Substitutions in a minibinder against phage tail sheath gpL-like

The target is phage tail sheath gpL-like, from Micrococcaceae.

Target sequence: MTEPGGFEQDGAALVDALNLTVLAVHGVSELFPPRSVAHSAADQLAAAIRGDEAPKLRTVLIEEYDGGVKVTARIGVEVAAKTPEVVTAVASAIRTFMASEIDEKVHCVASVQAVSIQ

Starting binder sequence: SKKQKVFVSFEYEAGAKADSEAAEKLKSLFNAVFSDKKKKFDASDEEAKELLERFWEVFEKFAKKAGKSSGGSFEFTFEFED

Folding the sequences together gives this model.
């Protein structure tokens, strides 16, 4: 029997659940790290990483954006899968997760980035 | 059922310090196909998938030609908003 008093909903737990949700979508081969921290988004990423939880390299990024939240997932797509189908399914999974697990009044933007290193 | 706003944009990254010839070509091809860097439209999930499939077929052809010479990476961003 595991101990009661598990996790409360917080930023790290939310991110972990979103990562699992994205990785569970058929056709997703992997998550890539957020874009370079040397970019203009470095301050926001540094604040998220500097939290007391150990940051994950291969993770979604959650940002507050203009009255809502934006969830960004950089994904690899399996060779046999069709990228548009996978991207659309990932976006739907993210928005559905956020609506059911957070406040459905919060406006959610799902940004899915299909990364090719071929 | 519910319509959503879809944004499409393209980024190519060959390396922080390099002005890649492949990156310039790919940007030029993207701009030749689109009059701006982002397209905004309302679509259901099924309509968005169909539109993205048509776009991806065109883009994949251009990216295939350009990517053979450079070995860089590119990414294609799809943003979905209720």
């Amino acid at each position: 029997m595991t101990e009661p008093g598990g996790f409360e909903q917080d930023g790290a737990a939310l991110v972990d659940a979103l990562n699992l949700t994205v990785l569970a979508v058929h056709g997703v081969s992997e998550l890539f790290p957020p874009r370079s921290v040397a970019h203009s988004a470095a301050d926001q990423l540094a604040a998220a990483i500097r939290g007391d939880e150990a940051p994950k390299l291969r993770t979604v990024l959650i940002e507050e954006y203009d009255g809502g939240v934006k969830v960004t997932a950089r994904i690899g797509v399996e060779v046999a899968a069709k990228t548009p189908e996978v991207v659309t399914a990932v976006a739907s999974a993210i928005r559905t997760f956020m609506a059911s697990e957070i406040d459905e009044k919060v406006h959610c933007v799902a940004s899915v980035q299909a990364v090719s290193i071929q | 059922s519910k319509k959503q706003k879809v944004f499409v944009s393209f980024e190519y990254e060959a390396g922080a310090k390099a002005d890649s010839e492949a990156a310039e070509k790919l940007k030029s091809l993207f701009n030749a196909v689109f009059s701006d860097k982002k397209k905004k439209f309302d679509a259901s999930d099924e309509e968005a998938k169909e539109l993205l499939e048509r776009f991806w077929e065109v883009f994949e052809k251009f990216a295939k030609k350009a990517g053979k010479s450079s070995g860089g990476s590119f990414e294609f961003t799809f943003e979905f908003e209720d």

All structures and changes in binding here are computed predictions, not laboratory measurements.

Step 1 changes the binder's third strand: E to Y at position 75, T to P at 77 and E to K at 79. E75 forms salt bridges with target R35 and R74, T77 touches target Q113, and E79 pairs with target K70. The variant is less likely to bind, by the model, and is dropped. It has no reliable placement; proline may distort a strand that pairs with the target's backbone.

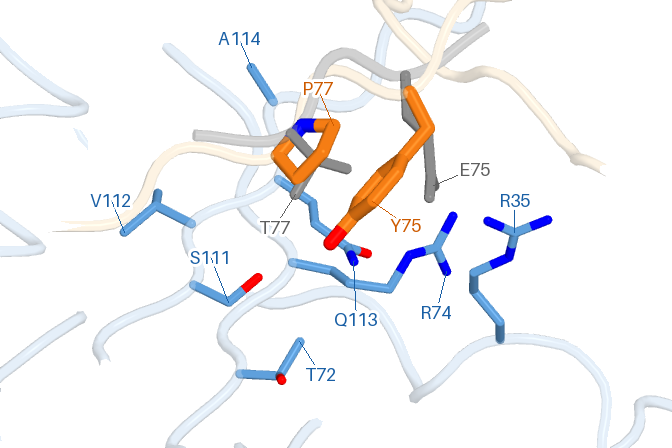
E to Y at 75 and T to P at 77 overlaid on the earlier pose, old side chains gray and new orange, with target residues including R35, R74 and Q113 blue. The close-ups each come from a single predicted structure, whose polar contacts are dashed; the discussion ignores those that don't recur across predictions.

Step 2 substitutes V to E at position 33, a first-helix site with no lasting target contact. Predicted binding is about the same, so valine stays. Glutamate does not engage the target either.

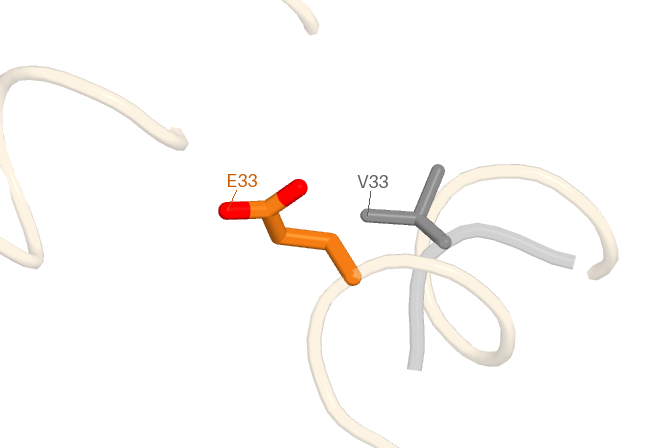
V to E at 33, with no target residue close enough to draw.

Step 3 combines E to D at position 13 with E to P at 81. Binder E13 has no persistent partner, while E81 touches target V109 and hydrogen-bonds to H107. A weaker binder is expected, and neither is kept. The pose is uncertain, possibly again because proline disturbs the third strand.

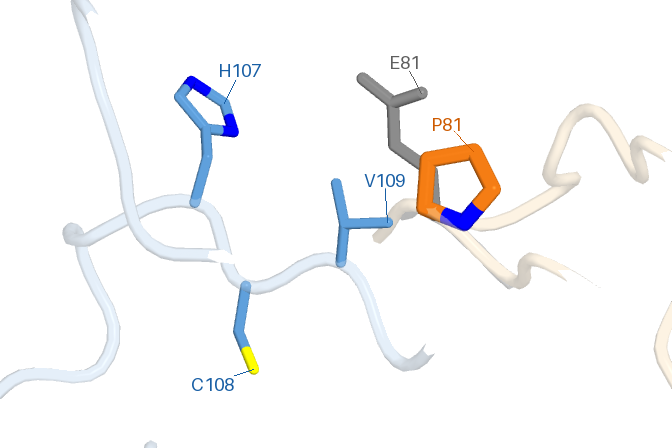
E to P at 81, beside target H107, C108 and V109.

Step 4 takes the same H107-bonded glutamate alone, E to Q at position 81. The model finds binding about as likely, and E81 remains. Glutamine touches target V109 without the hydrogen bond, which therefore seems dispensable.

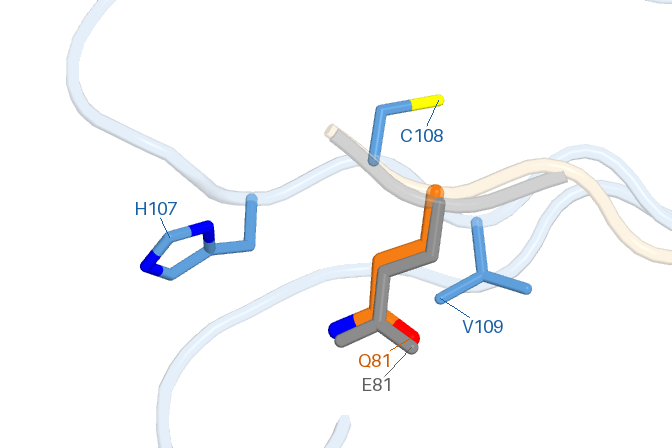
E to Q at 81, beside target H107 and V109.

Step 5 makes E to D at position 11, D to N at 45 and S to L at 73. On the target, their respective partners are R35, a lightly touched helix around S92, and I117. Expected binding hardly moves, and the set is left behind. D11 gains a salt bridge to target R35, perhaps offset by lost contacts at 45 and 73 and a lost backbone bond to target S116.

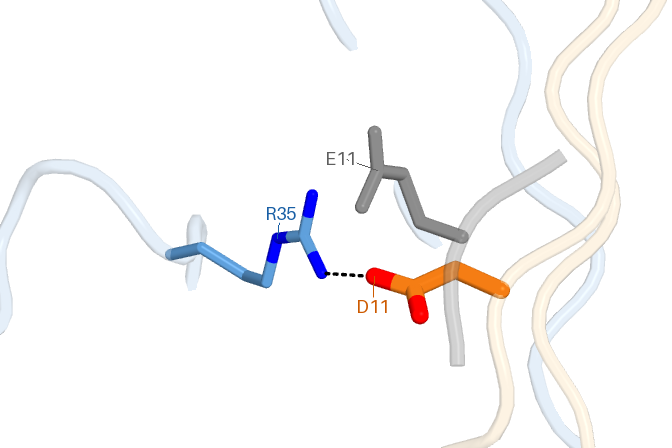
E to D at 11, with target R35.

Step 6 brings E to V at position 53, F to A at 74 and E to Q at 75. E53 touches target P84 near the like-charged E85, F74 rests on target S116, and E75 holds the target arginines. The variant is about as likely to bind, by the model, and is not adopted. V53 retains P84, A74 keeps its backbone bond, and Q75 hydrogen-bonds to target R74, suggesting the salt bridges are not essential.

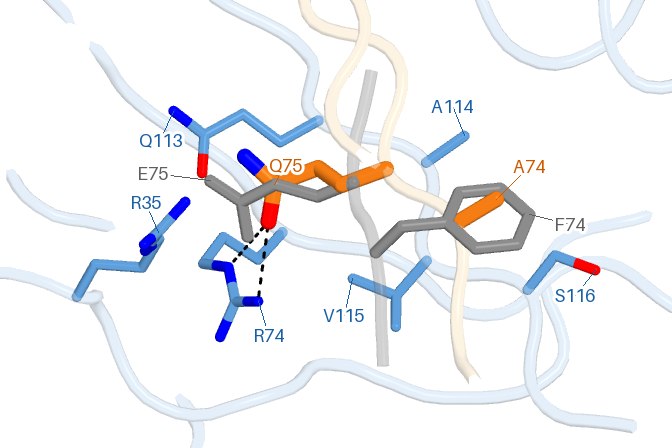
E to Q at 75 and F to A at 74, near target R35, R74 and S116.

Step 7 is F to Y at position 76, whose backbone bonds to target A114. The prediction is essentially unchanged, so F76 stays. Tyrosine preserves that bond, and binder G72 adds one to target Q118 without evident benefit.

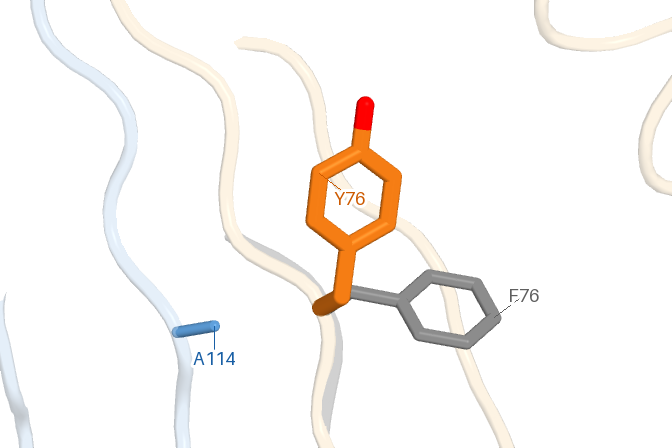
F to Y at 76, with target A114.

Step 8 makes F to M at position 74 and E to I at 75, replacing the residues against target S116 and the arginines. This is expected to be a stronger binder and becomes the working design. M74 retains S116, while I75 gives up the salt bridges and only grazes the target. The contacts do not explain the gain, though β-branched isoleucine may steady the strand.

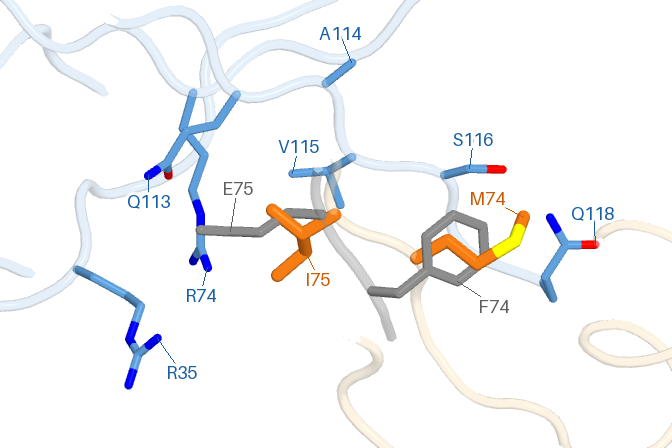
E to I at 75 and F to M at 74, near target R74, Q113 and S116.

Step 9 makes Q to D at position 4, E to H at 53 and D to Y at 82. Q4 hydrogen-bonds to target R95, D82 forms a salt bridge with it, and E53 lies against target P84. By the model, binding is far less likely, and all are discarded. No dependable pose emerges; disturbing the partners of R95 is one possible cause.

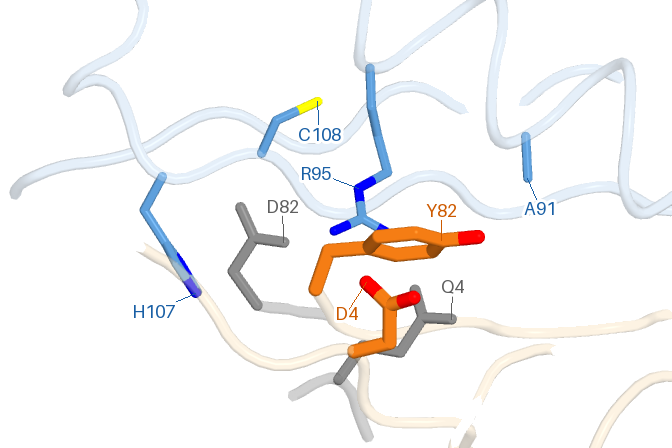
D to Y at 82 and Q to D at 4 overlaid on the earlier pose, near target R95 and H107.

Step 10 pairs F to W at position 78, against target V87, with D to S at 82, the salt-bridge partner of R95. Predicted binding weakens, so the working design stands. W78 still meets V87, and S82 trades the bridge for hydrogen bonds to target C108. Tryptophan's bulk or the lost charge could be responsible.

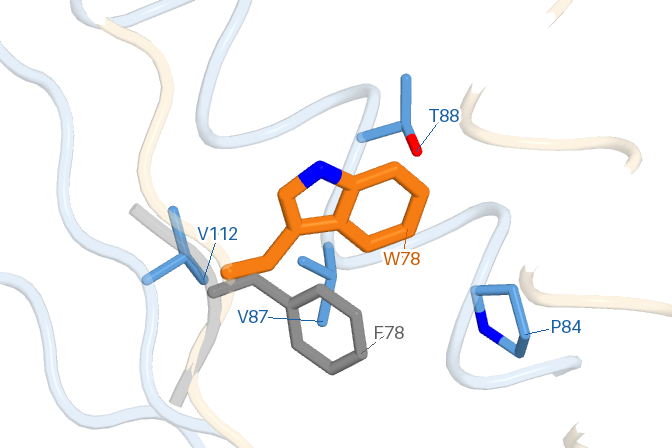
F to W at 78, among target P84, V87, T88 and V112.

Step 11 returns to the backbone partner of target A114, with F to I at position 76. The model makes this more likely to bind, and it is carried forward. I76 adds side-chain contact with A114, and binder helix residues L52, W56 and F59 reach target V87, A114 and S116, respectively. A side chain smaller than phenylalanine or tyrosine probably lets the helix settle closer.

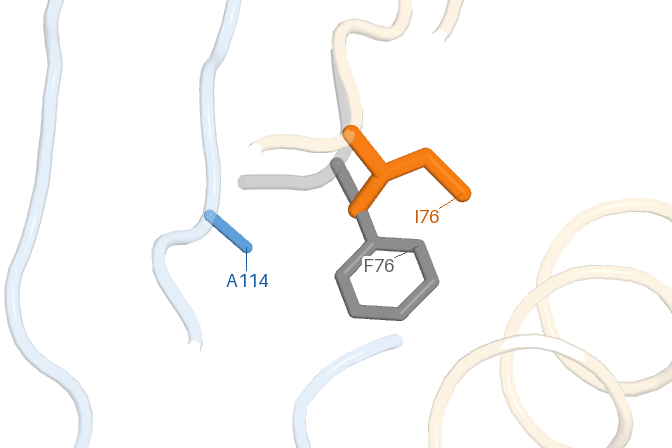
F to I at 76, with target A114.

Step 12 makes S to H at position 73, which skims target V115 to I117, and E to M at 81, against target H107 and V109. The expected result is a weaker binder, which is set aside. H73 meets V115, M81 retains only V109, and I76 loses its side-chain contact with target A114. That loss may matter more than H107, given step 4.

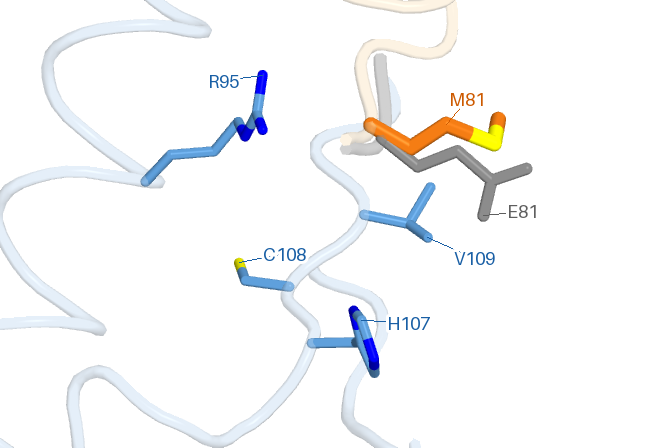
E to M at 81, near target R95, H107 and V109.

Step 13 makes K to Q at position 49, which brushes target P84 and T88, and F to M at 78, against target V87. Binding is less likely, by the model, and both are dropped. Q49 disengages; M78 retains V87, but binder L52 and I76 lose nonpolar contacts. Flexible methionine may support this cluster less well than a phenyl ring.

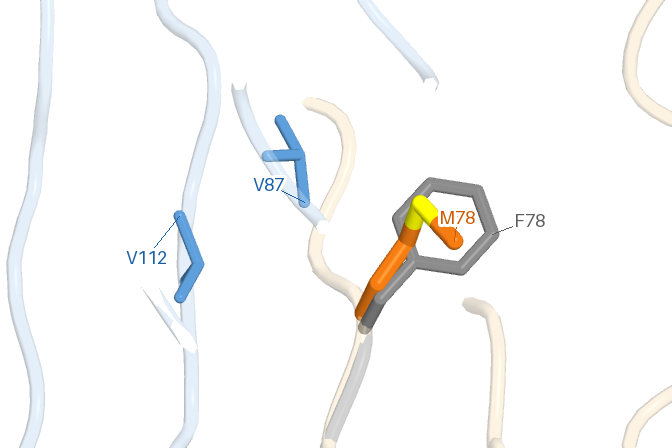
F to M at 78, with target V87 and V112.

Step 14 makes S to V at position 73, E to Q at 81 and D to P at 82. S73 skims the target strand, E81 bonds to target H107, and D82 pairs with target R95. A far stronger binder is expected, and it becomes the working design. V73 still touches lightly, Q81 retains target V109, and P82 lies against target H107 and C108. Binder D45 takes over the R95 bridge and G72 bonds to target Q118, although the helix contacts from step 11 fade. Proline may fix the chain end in place, but its contribution is not isolated.

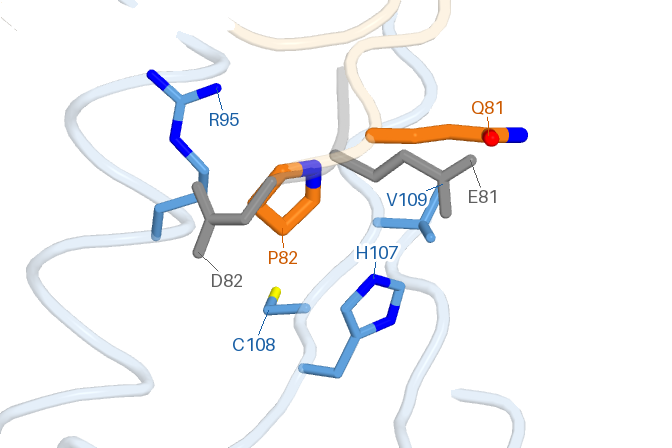
D to P at 82 and E to Q at 81, near target R95, H107, C108 and V109.

Step 15 makes L to A at position 29, F to Y at 78 and Q to E at 81. L29 has no regular target contact, F78 meets target T83 and V87, and Q81 meets target V109. The variant is much less likely to bind, by the model, and is rejected. E81 retains V109, but Y78 loses T83. Its hydroxyl may suit this site poorly, or A29 may loosen the binder's fold.

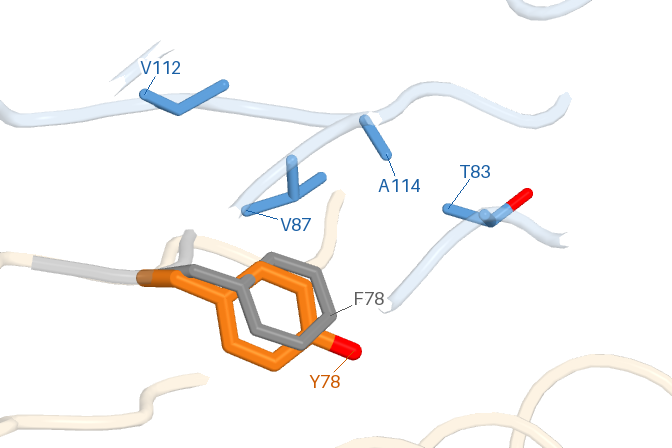
F to Y at 78, among target T83, V87, V112 and A114.

Step 16 is K to H at position 40, a second-strand site without sustained target contact. Expected binding is weaker, so lysine stays. H40 also finds no partner, and binder F78 loses target T83; any link is presumably indirect.

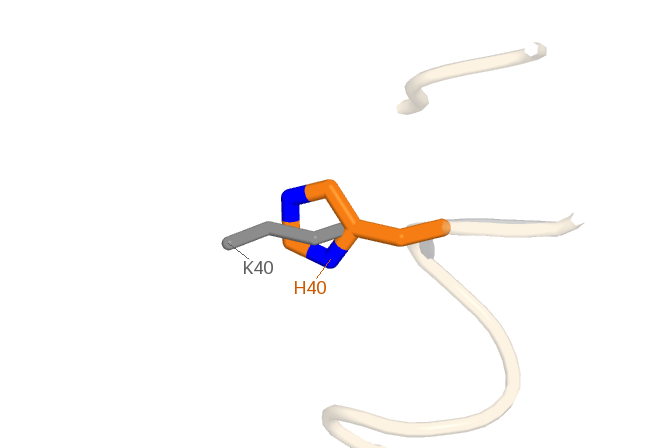
K to H at 40, with no target residue close enough to draw.

Step 17 makes E to L at position 13 and E to R at 79, which at this point form salt bridges with target R74 and K70, respectively. The model finds binding more likely, and both enter the working design. L13 disengages, while R79 touches target V109 and sits near the like-charged K70. These contacts do not account for the improvement, though both new residues may favor a strand more than glutamate does.

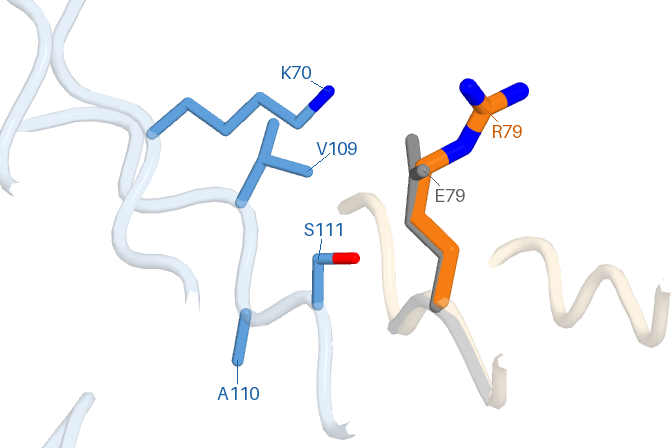
E to R at 79, near target K70, V109 and S111.

Step 18 makes S to D at position 1, V to A at 73 and P to D at 82. S1 has no stable partner, V73 grazes the target strand, and P82 rests on target C108 and V109. This is expected to be a far weaker binder and is not kept. D82 reclaims target R95 as D45 lets go, and the proline's contacts vanish. Together with step 14, this suggests P82, V73 or both matter.

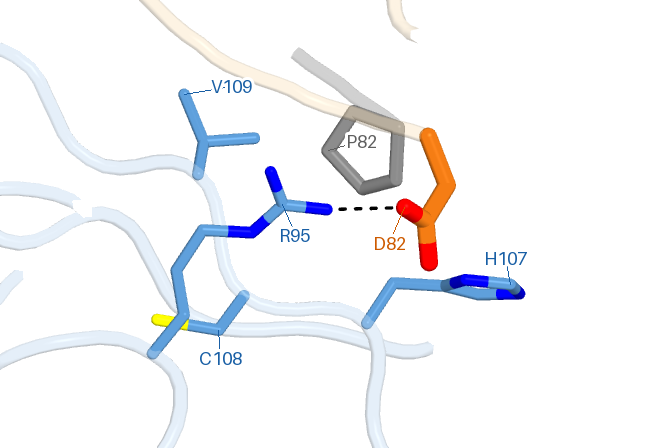
P to D at 82, near target R95, C108 and V109.

The best design overall comes from step 17 and is predicted to be a far stronger binder than the start. It carries L13, V73, M74, I75, I76, R79, Q81 and P82.

Final sequence: SKKQKVFVSFEYLAGAKADSEAAEKLKSLFNAVFSDKKKKFDASDEEAKELLERFWEVFEKFAKKAGKSSGGVMIITFRFQP

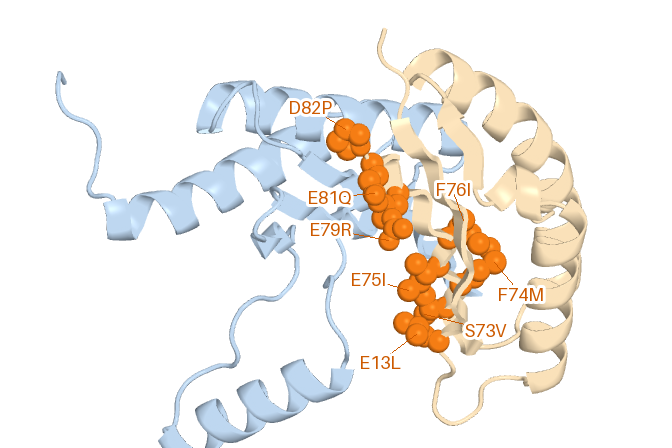
The final complex, target pale blue and binder pale orange, with side chains that differ from the start as orange spheres.

The predictions favor a binder strand whose positions 72, 74, 76, 78 and 80 pair with the backbone of target Q118, S116, A114, V112 and A110. Nonpolar side chains support it: compact isoleucine at 76, the only gain isolated, and phenylalanines at 78 and 80 against the target helix from T83 to A91. Binder L52 and W56 cover target P84, while polar Q4 and acidic D45 hold target R95. M74 with I75, L13 with R79, and V73 with Q81 and P82 are favored as groups.

Salt bridges to target R35, K70 and R74 appear expendable. The predictions argue against proline within the pairing strand, as opposed to just past its end, and against tryptophan, methionine or tyrosine at 78, although each was tried only alongside other substitutions.